User: The target is a DUF3243 domain-containing protein from Bacilli.

Target sequence: MGLLQNWEQWTSFLGKQVSDAKESGMPNKMIEKAAVQIGEYLAKNVDPQNEQERVLSDLWSVAEKDEKQAIASCIMKLVQNKPQH

Starting binder: NRRRRLRRYAAQFKIIITAISLSLAAKYKNPSTVARIITALRIAERRLDRIVRAAEEEEEEEEEEVLEEILDVLEEFLNELAEIEEEAEEEASN

Here is the predicted structure of the unmutated complex.
Amino acid sequence: MGLLQNWEQWTSFLGKQVSDAKESGMPNKMIEKAAVQIGEYLAKNVDPQNEQERVLSDLWSVAEKDEKQAIASCIMKLVQNKPQH
Amino acid sequence: NRRRRLRRYAAQFKIIITAISLSLAAKYKNPSTVARIITALRIAERRLDRIVRAAEEEEEEEEEEVLEEILDVLEEFLNELAEIEEEAEEEASN
Repeated sequence: MGLLQNWEQWTSFLGKQVSDAKESGMPNKMIEKAAVQIGEYLAKNVDPQNEQERVLSDLWSVAEKDEKQAIASCIMKLVQNKPQH
Repeated sequence: NRRRRLRRYAAQFKIIITAISLSLAAKYKNPSTVARIITALRIAERRLDRIVRAAEEEEEEEEEEVLEEILDVLEEFLNELAEIEEEAEEEASN
């Protein structure tokens, strides 16, 4: 059941979606825009469940728009490179 | 080719909004709140379908413009979910 409850479930899911979008030819700019929109929702409406998520939520809450884009870009790179253990 | 790509873009966003909707619905479990979440999901799905059908009929529309319309649906869907969550939390506080 898809809950925003742990980092590994969401990073695995989102990594697959990013990979599929790139294979479909979706421009990275559009993928990043979607990631920022999703990030805004998660930061506002999903409570952090561990210290890693708390740090990310805090960073997002103080970030300016261009900094949010940079954070989203880094997360996309991280989830695409993360091993599936 | 263009038609297949547009349909695939819409399908990918449907997967994303479905996952978000299910995660939020599982959080609240209140039948009324869950029904609102599912309604928002269905509306977003229909909007995505309309965008793709319109783009298939108007071959001159660029794929980037279609993607911008899809992103608008995503933004409006997420705003609706945030509103649903705010109202559910207010009721829980009372």

All structures and outcomes here are computed predictions, untested by experiment.

The first candidate carries Y9W and Q12I in binder helix 1. Y9 rests on target S24, G25 and M26, while Q12 touches D20 and A21 and hydrogen-bonds to D20 and S24. Is the prediction stronger binding, weaker binding or no change?

Advisor: Stronger predicted binding, so this becomes the running best. W9 keeps G25 and M26 and hydrogen-bonds to S24, which binder R5 now touches too. I12 loses the hydrogen bonds but still covers D20 and A21. Added nonpolar surface may help, though neither mutation is isolated.

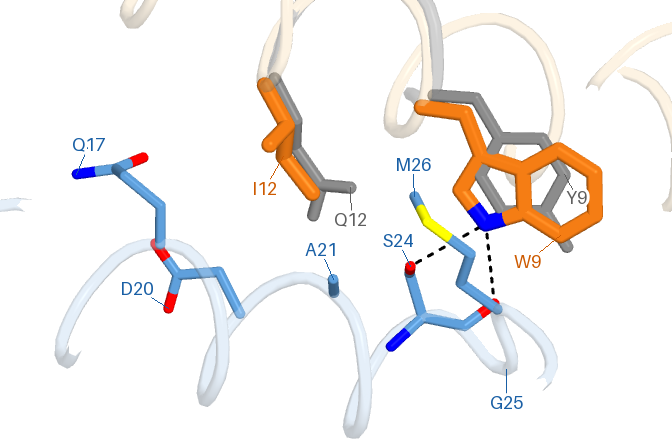
Y9W and Q12I near target D20, A21 and S24–M26, with old side chains gray, new ones orange and target residues blue. In every panel, a dashed line is a polar contact in that particular model; the text counts only contacts that most of the models share.

User: A26 in helix 1 grazes target L3, and L74 in helix 3 sits against A34 and Q37. Does A26V with L74S weaken or strengthen association?

Advisor: It greatly weakens predicted association, and no reliable pose emerges. Small, polar serine probably leaves the patch around A34 uncovered, although valine may contribute.

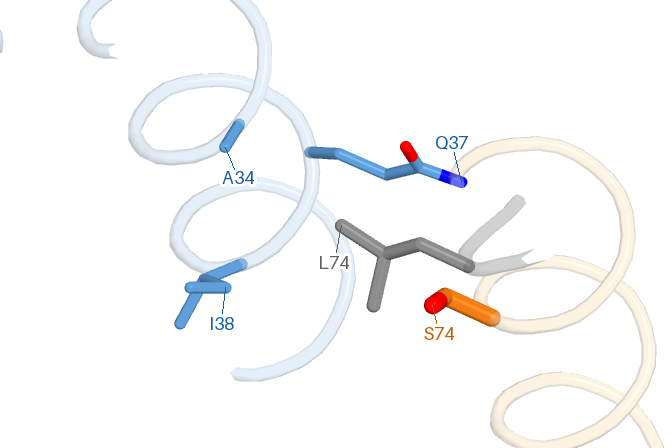
L74S beside target A34, Q37 and I38.

User: Binder F13 lies on target M26 and A34, and E85 in helix 3 skims K44 and N45. True or false: F13P with E85F would outperform the running best.

Advisor: False, it is predicted to do far worse. P13 has no lasting contact, F85 only brushes Y41, and binder I20 and L74 lose Y41 and Q37 respectively. Proline removes an aromatic ring and likely distorts helix 1.

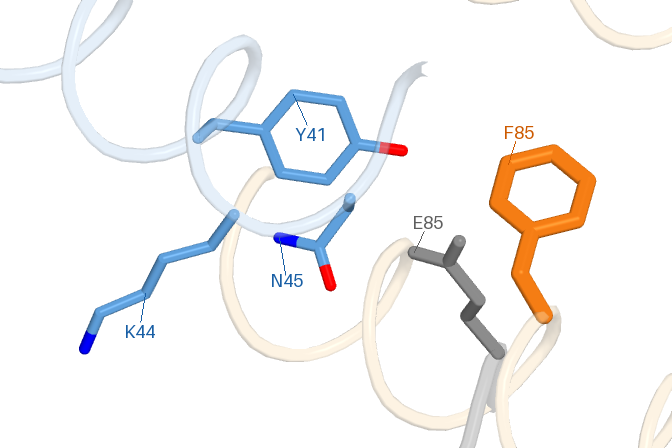
E85F near target Y41, K44 and N45.

User: K27 in helix 1 just reaches target N45. How does K27E bind compared with the running best?

Advisor: More tightly in the prediction, and it is carried forward. E27 only grazes Q49, and binder I20 loses Y41, so the contacts don't explain the gain.

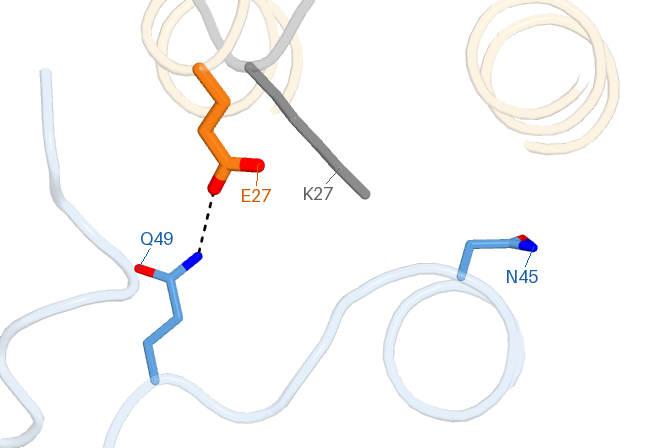
K27E near target N45 and Q49.

User: Binder I12 covers target D20 and A21, and binder F13 covers M26 and A34. Is I12L with F13L stronger, weaker or unchanged?

Advisor: Predicted weaker. L12 keeps the same partners, but L13 has none that persist. Binder R5 loses S24, while I20 gains I38. Leucine may lack phenylalanine's reach.

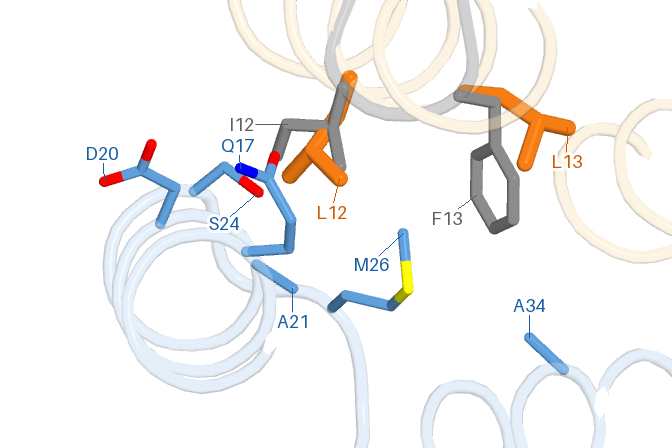
I12L and F13L near target D20, A21, M26 and A34.

User: I15 in helix 1 leans on the target's F13. Does I15T weaken or strengthen association?

Advisor: Neither appreciably, by prediction, so I15 stays. Threonine, similarly branched, appears to maintain the contact.

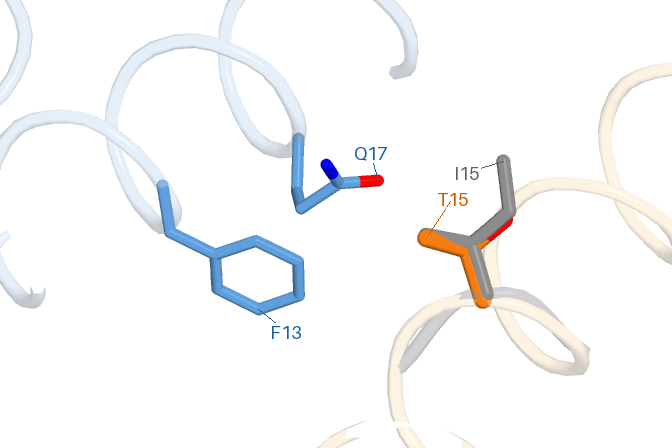
I15T beside target F13 and Q17.

User: In helix 3, E75 skims target Q37, and L78 nestles against Q37, I38 and Y41. True or false: E75S with L78I would beat the running best.

Advisor: False, predicted binding is far weaker. S75 makes a backbone hydrogen bond with Q37 and I78 keeps leucine's partners, so the contacts offer no explanation. Both new residues favor helices less, which might matter.

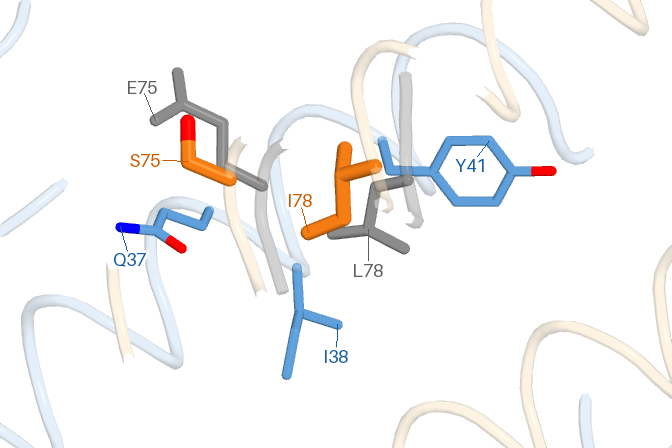
E75S and L78I beside target Q37, I38 and Y41.

User: How does E75Q with E86R compare? E75 has that light touch on target Q37, and E86, further along helix 3, has no lasting contact.

Advisor: It is predicted to bind more tightly and becomes the running best. Q75 settles against Q37, binder L71 gains a backbone hydrogen bond with Q37, and I20 reaches I38. R86 stays clear. Neutral glutamine may pack better, but the pair's reduced negative charge could also matter.

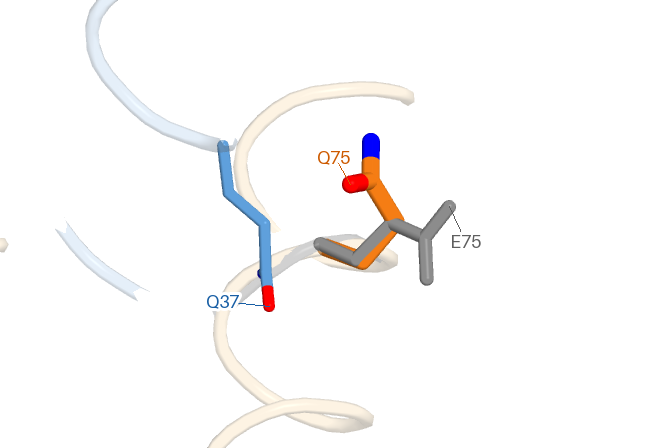
E75Q beside target Q37.

User: In helix 3, L74 now contacts target A34, Q37 and I38, and L81 rests on Y41. Is L74F with L81A stronger, weaker or unchanged?

Advisor: Far weaker in the prediction, with no dependable pose. Phenylalanine may crowd a leucine-sized space, while alanine would leave Y41 less covered.

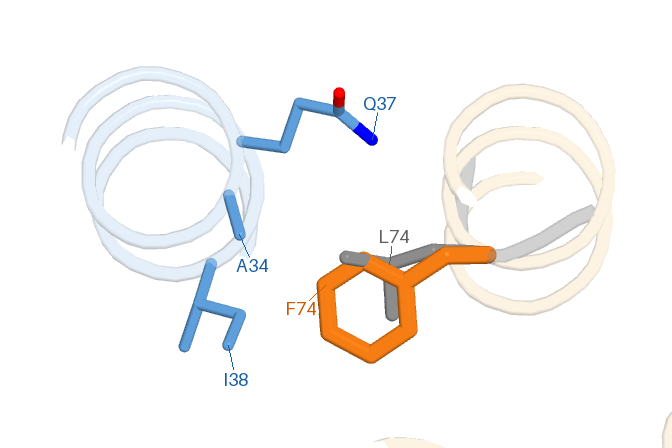
L74F overlaid on the earlier pose, beside target A34, Q37 and I38.

User: In helix 1, L24 brushes target Y41, and A26 now has no regular partner. Does L24Q with A26G weaken or strengthen association?

Advisor: Neither, as modelled, so the running best stands. Q24 grazes L4, Y41 and V46, G26 makes no lasting contact, and binder I20 loses I38. Both mutated positions appear peripheral in this pose.

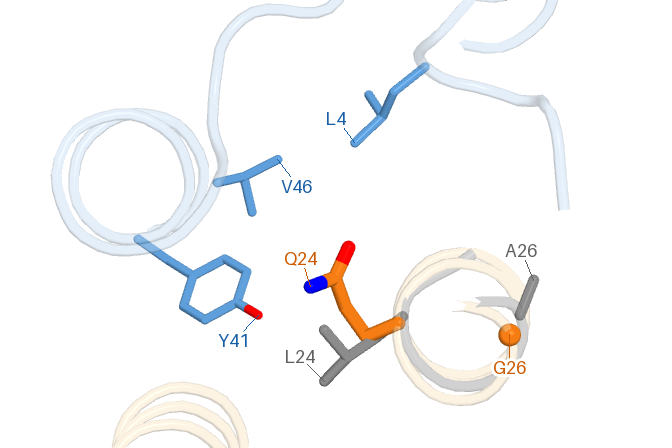
L24Q and A26G, with target L4, Y41 and V46.

User: R5 in helix 1 touches target S24, and E85 now lies against Y41 and hydrogen-bonds to it. True or false: R5Y with E85P would outperform the running best.

Advisor: False, it is expected to fall far short. Y5 keeps S24, but P85 loses Y41. Proline cannot supply glutamate's hydrogen bond and probably disrupts helix 3.

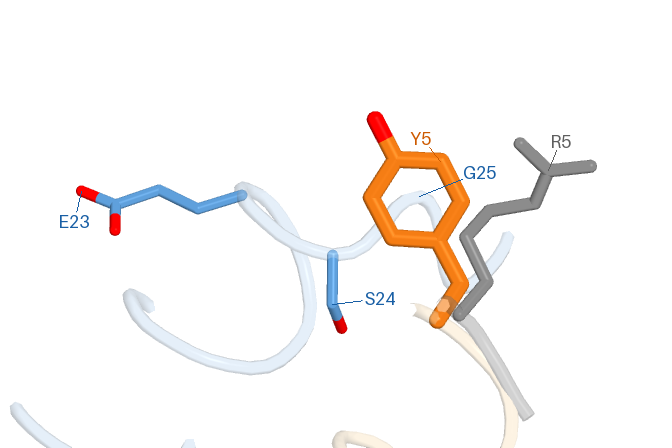
R5Y near target E23, S24 and G25.

User: E68 in helix 3 touches target M30 and forms a salt bridge with K33. How does E68R compare?

Advisor: It is predicted to bind far more weakly, with no trustworthy pose. Reversing the charge likely turns attraction to K33 into repulsion.

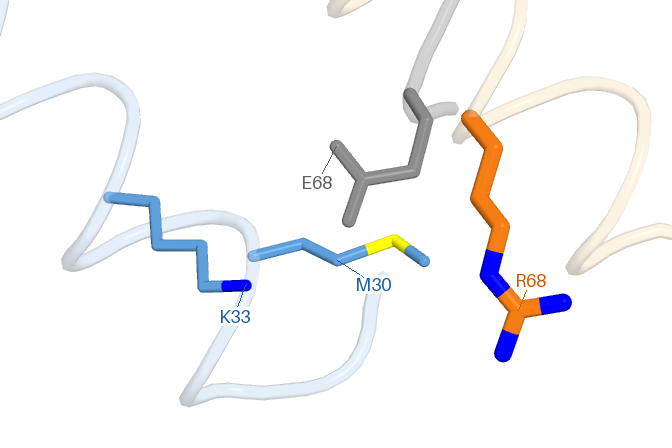
E68R beside target M30 and K33.

User: Binder L24 only skims target Y41. Is L24Q alone stronger, weaker or unchanged?

Advisor: Far weaker by prediction, without a reliable pose. Since the same mutation is tolerated alongside A26G, its effect seems to depend on context, and that faint contact doesn't explain it.

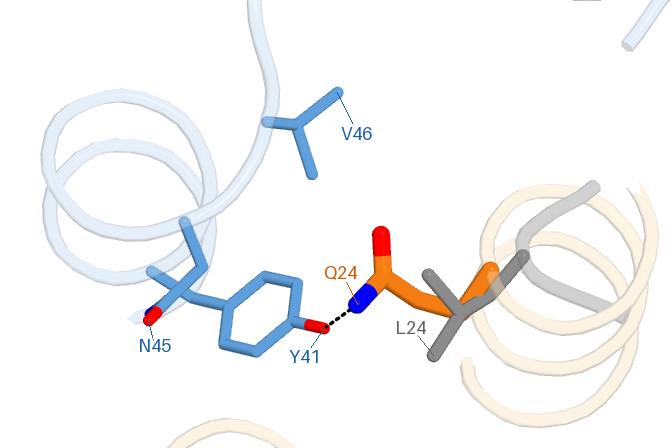
L24Q near target Y41, N45 and V46.

User: Binder I12 sits on target D20 and A21, and L67 in helix 3 on M26, P27 and M30. Does I12Y with L67G weaken or strengthen association?

Advisor: It sharply weakens predicted association. Y12 shifts to Q17, A21 and M26, and G67 merely grazes M30. Binder W9 loses a hydrogen bond to S24, and I15 loses target F13. Glycine probably leaves a hydrophobic gap, while bulky tyrosine may displace helix 1.

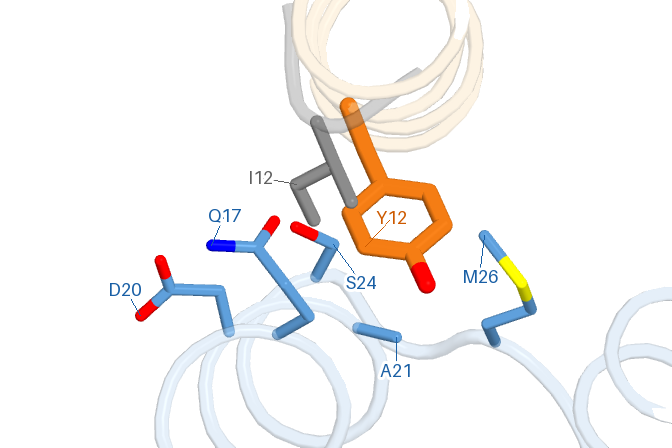
I12Y among target Q17, D20, A21, S24 and M26.

User: In helix 1, R8 contacts target S24 and I20 contacts I38. True or false: R8K with I20Q would beat the running best.

Advisor: False, it is predicted to fare far worse, and its pose is uncertain. Lysine preserves the charge, so polar glutamine facing hydrophobic I38 is the likelier cause, though it isn't isolated.

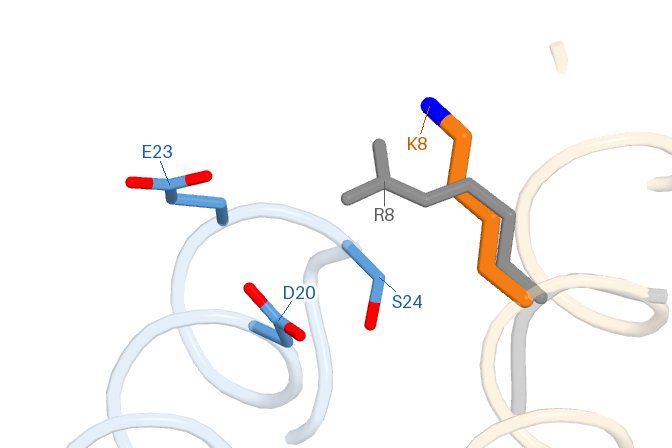
R8K overlaid on the earlier pose, near target D20, E23 and S24.

User: In helix 3, E64 now forms a salt bridge with target K29, and L78 lies against Q37, I38 and Y41. How does E64H with L78E compare?

Advisor: Predicted binding is much weaker, with no credible pose. Histidine would forfeit the salt bridge, and glutamate would put charge on a largely nonpolar patch.

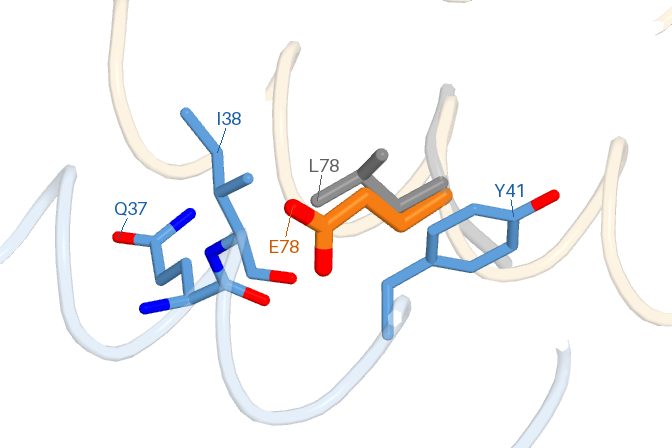
L78E overlaid on the earlier pose, beside target Q37, I38 and Y41.

User: Neither R4 in helix 1 nor E57 in helix 2 has a lasting target contact. Is R4L with E57A stronger, weaker or unchanged?

Advisor: Essentially unchanged in the prediction, so neither is kept. Both remain off the interface, which probably explains the tolerance.

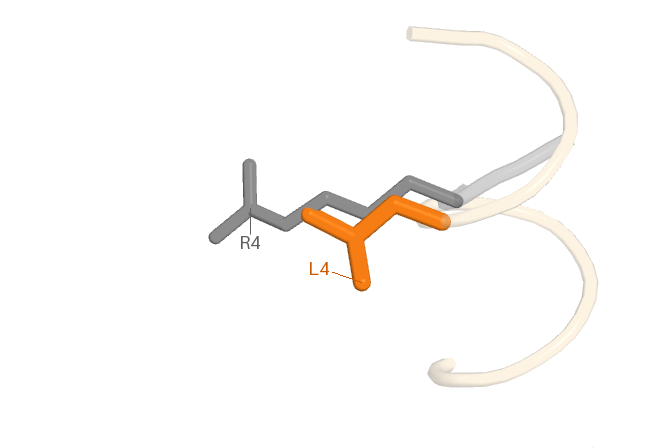
R4L, with no target residue close enough to draw.

User: Which design is best overall, and what does this target want?

Advisor: The best carries Y9W, Q12I, K27E, E75Q and E86R, and is predicted to bind far better than the start.

Final sequence: NRRRRLRRWAAIFKIIITAISLSLAAEYKNPSTVARIITALRIAERRLDRIVRAAEEEEEEEEEEVLEEILDVLQEFLNELAEIEREAEEEASN

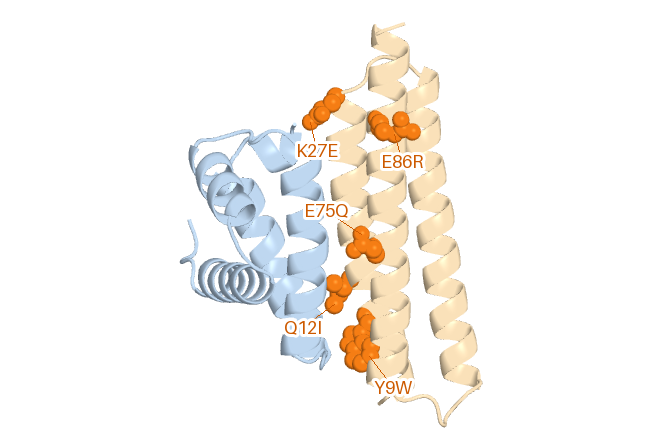
The final complex, with the target pale blue, the binder pale orange and changed side chains as orange spheres.

The predictions favor a hydrophobic face built from binder helices 1 and 3, with the caveat that most mutations come in pairs. In helix 1, that means W9 at the target's S24–M26 turn, I12 over D20 and A21, aromatic F13 against M26 and A34, and I20 against I38. In helix 3, leucines at 67, 71, 74, 78 and 81 follow the target from M26 to Y41.

Around that face, they favor acidic E68 opposite target K33, the most direct evidence for a specific pairing, along with E64 near K29, Q75 on Q37 and E85 on Y41. E27 and L24 are also preferred, for unclear reasons. The predictions argue against prolines in these helices, positive charge at 68, and shrinking, enlarging or adding polarity to the interface leucines.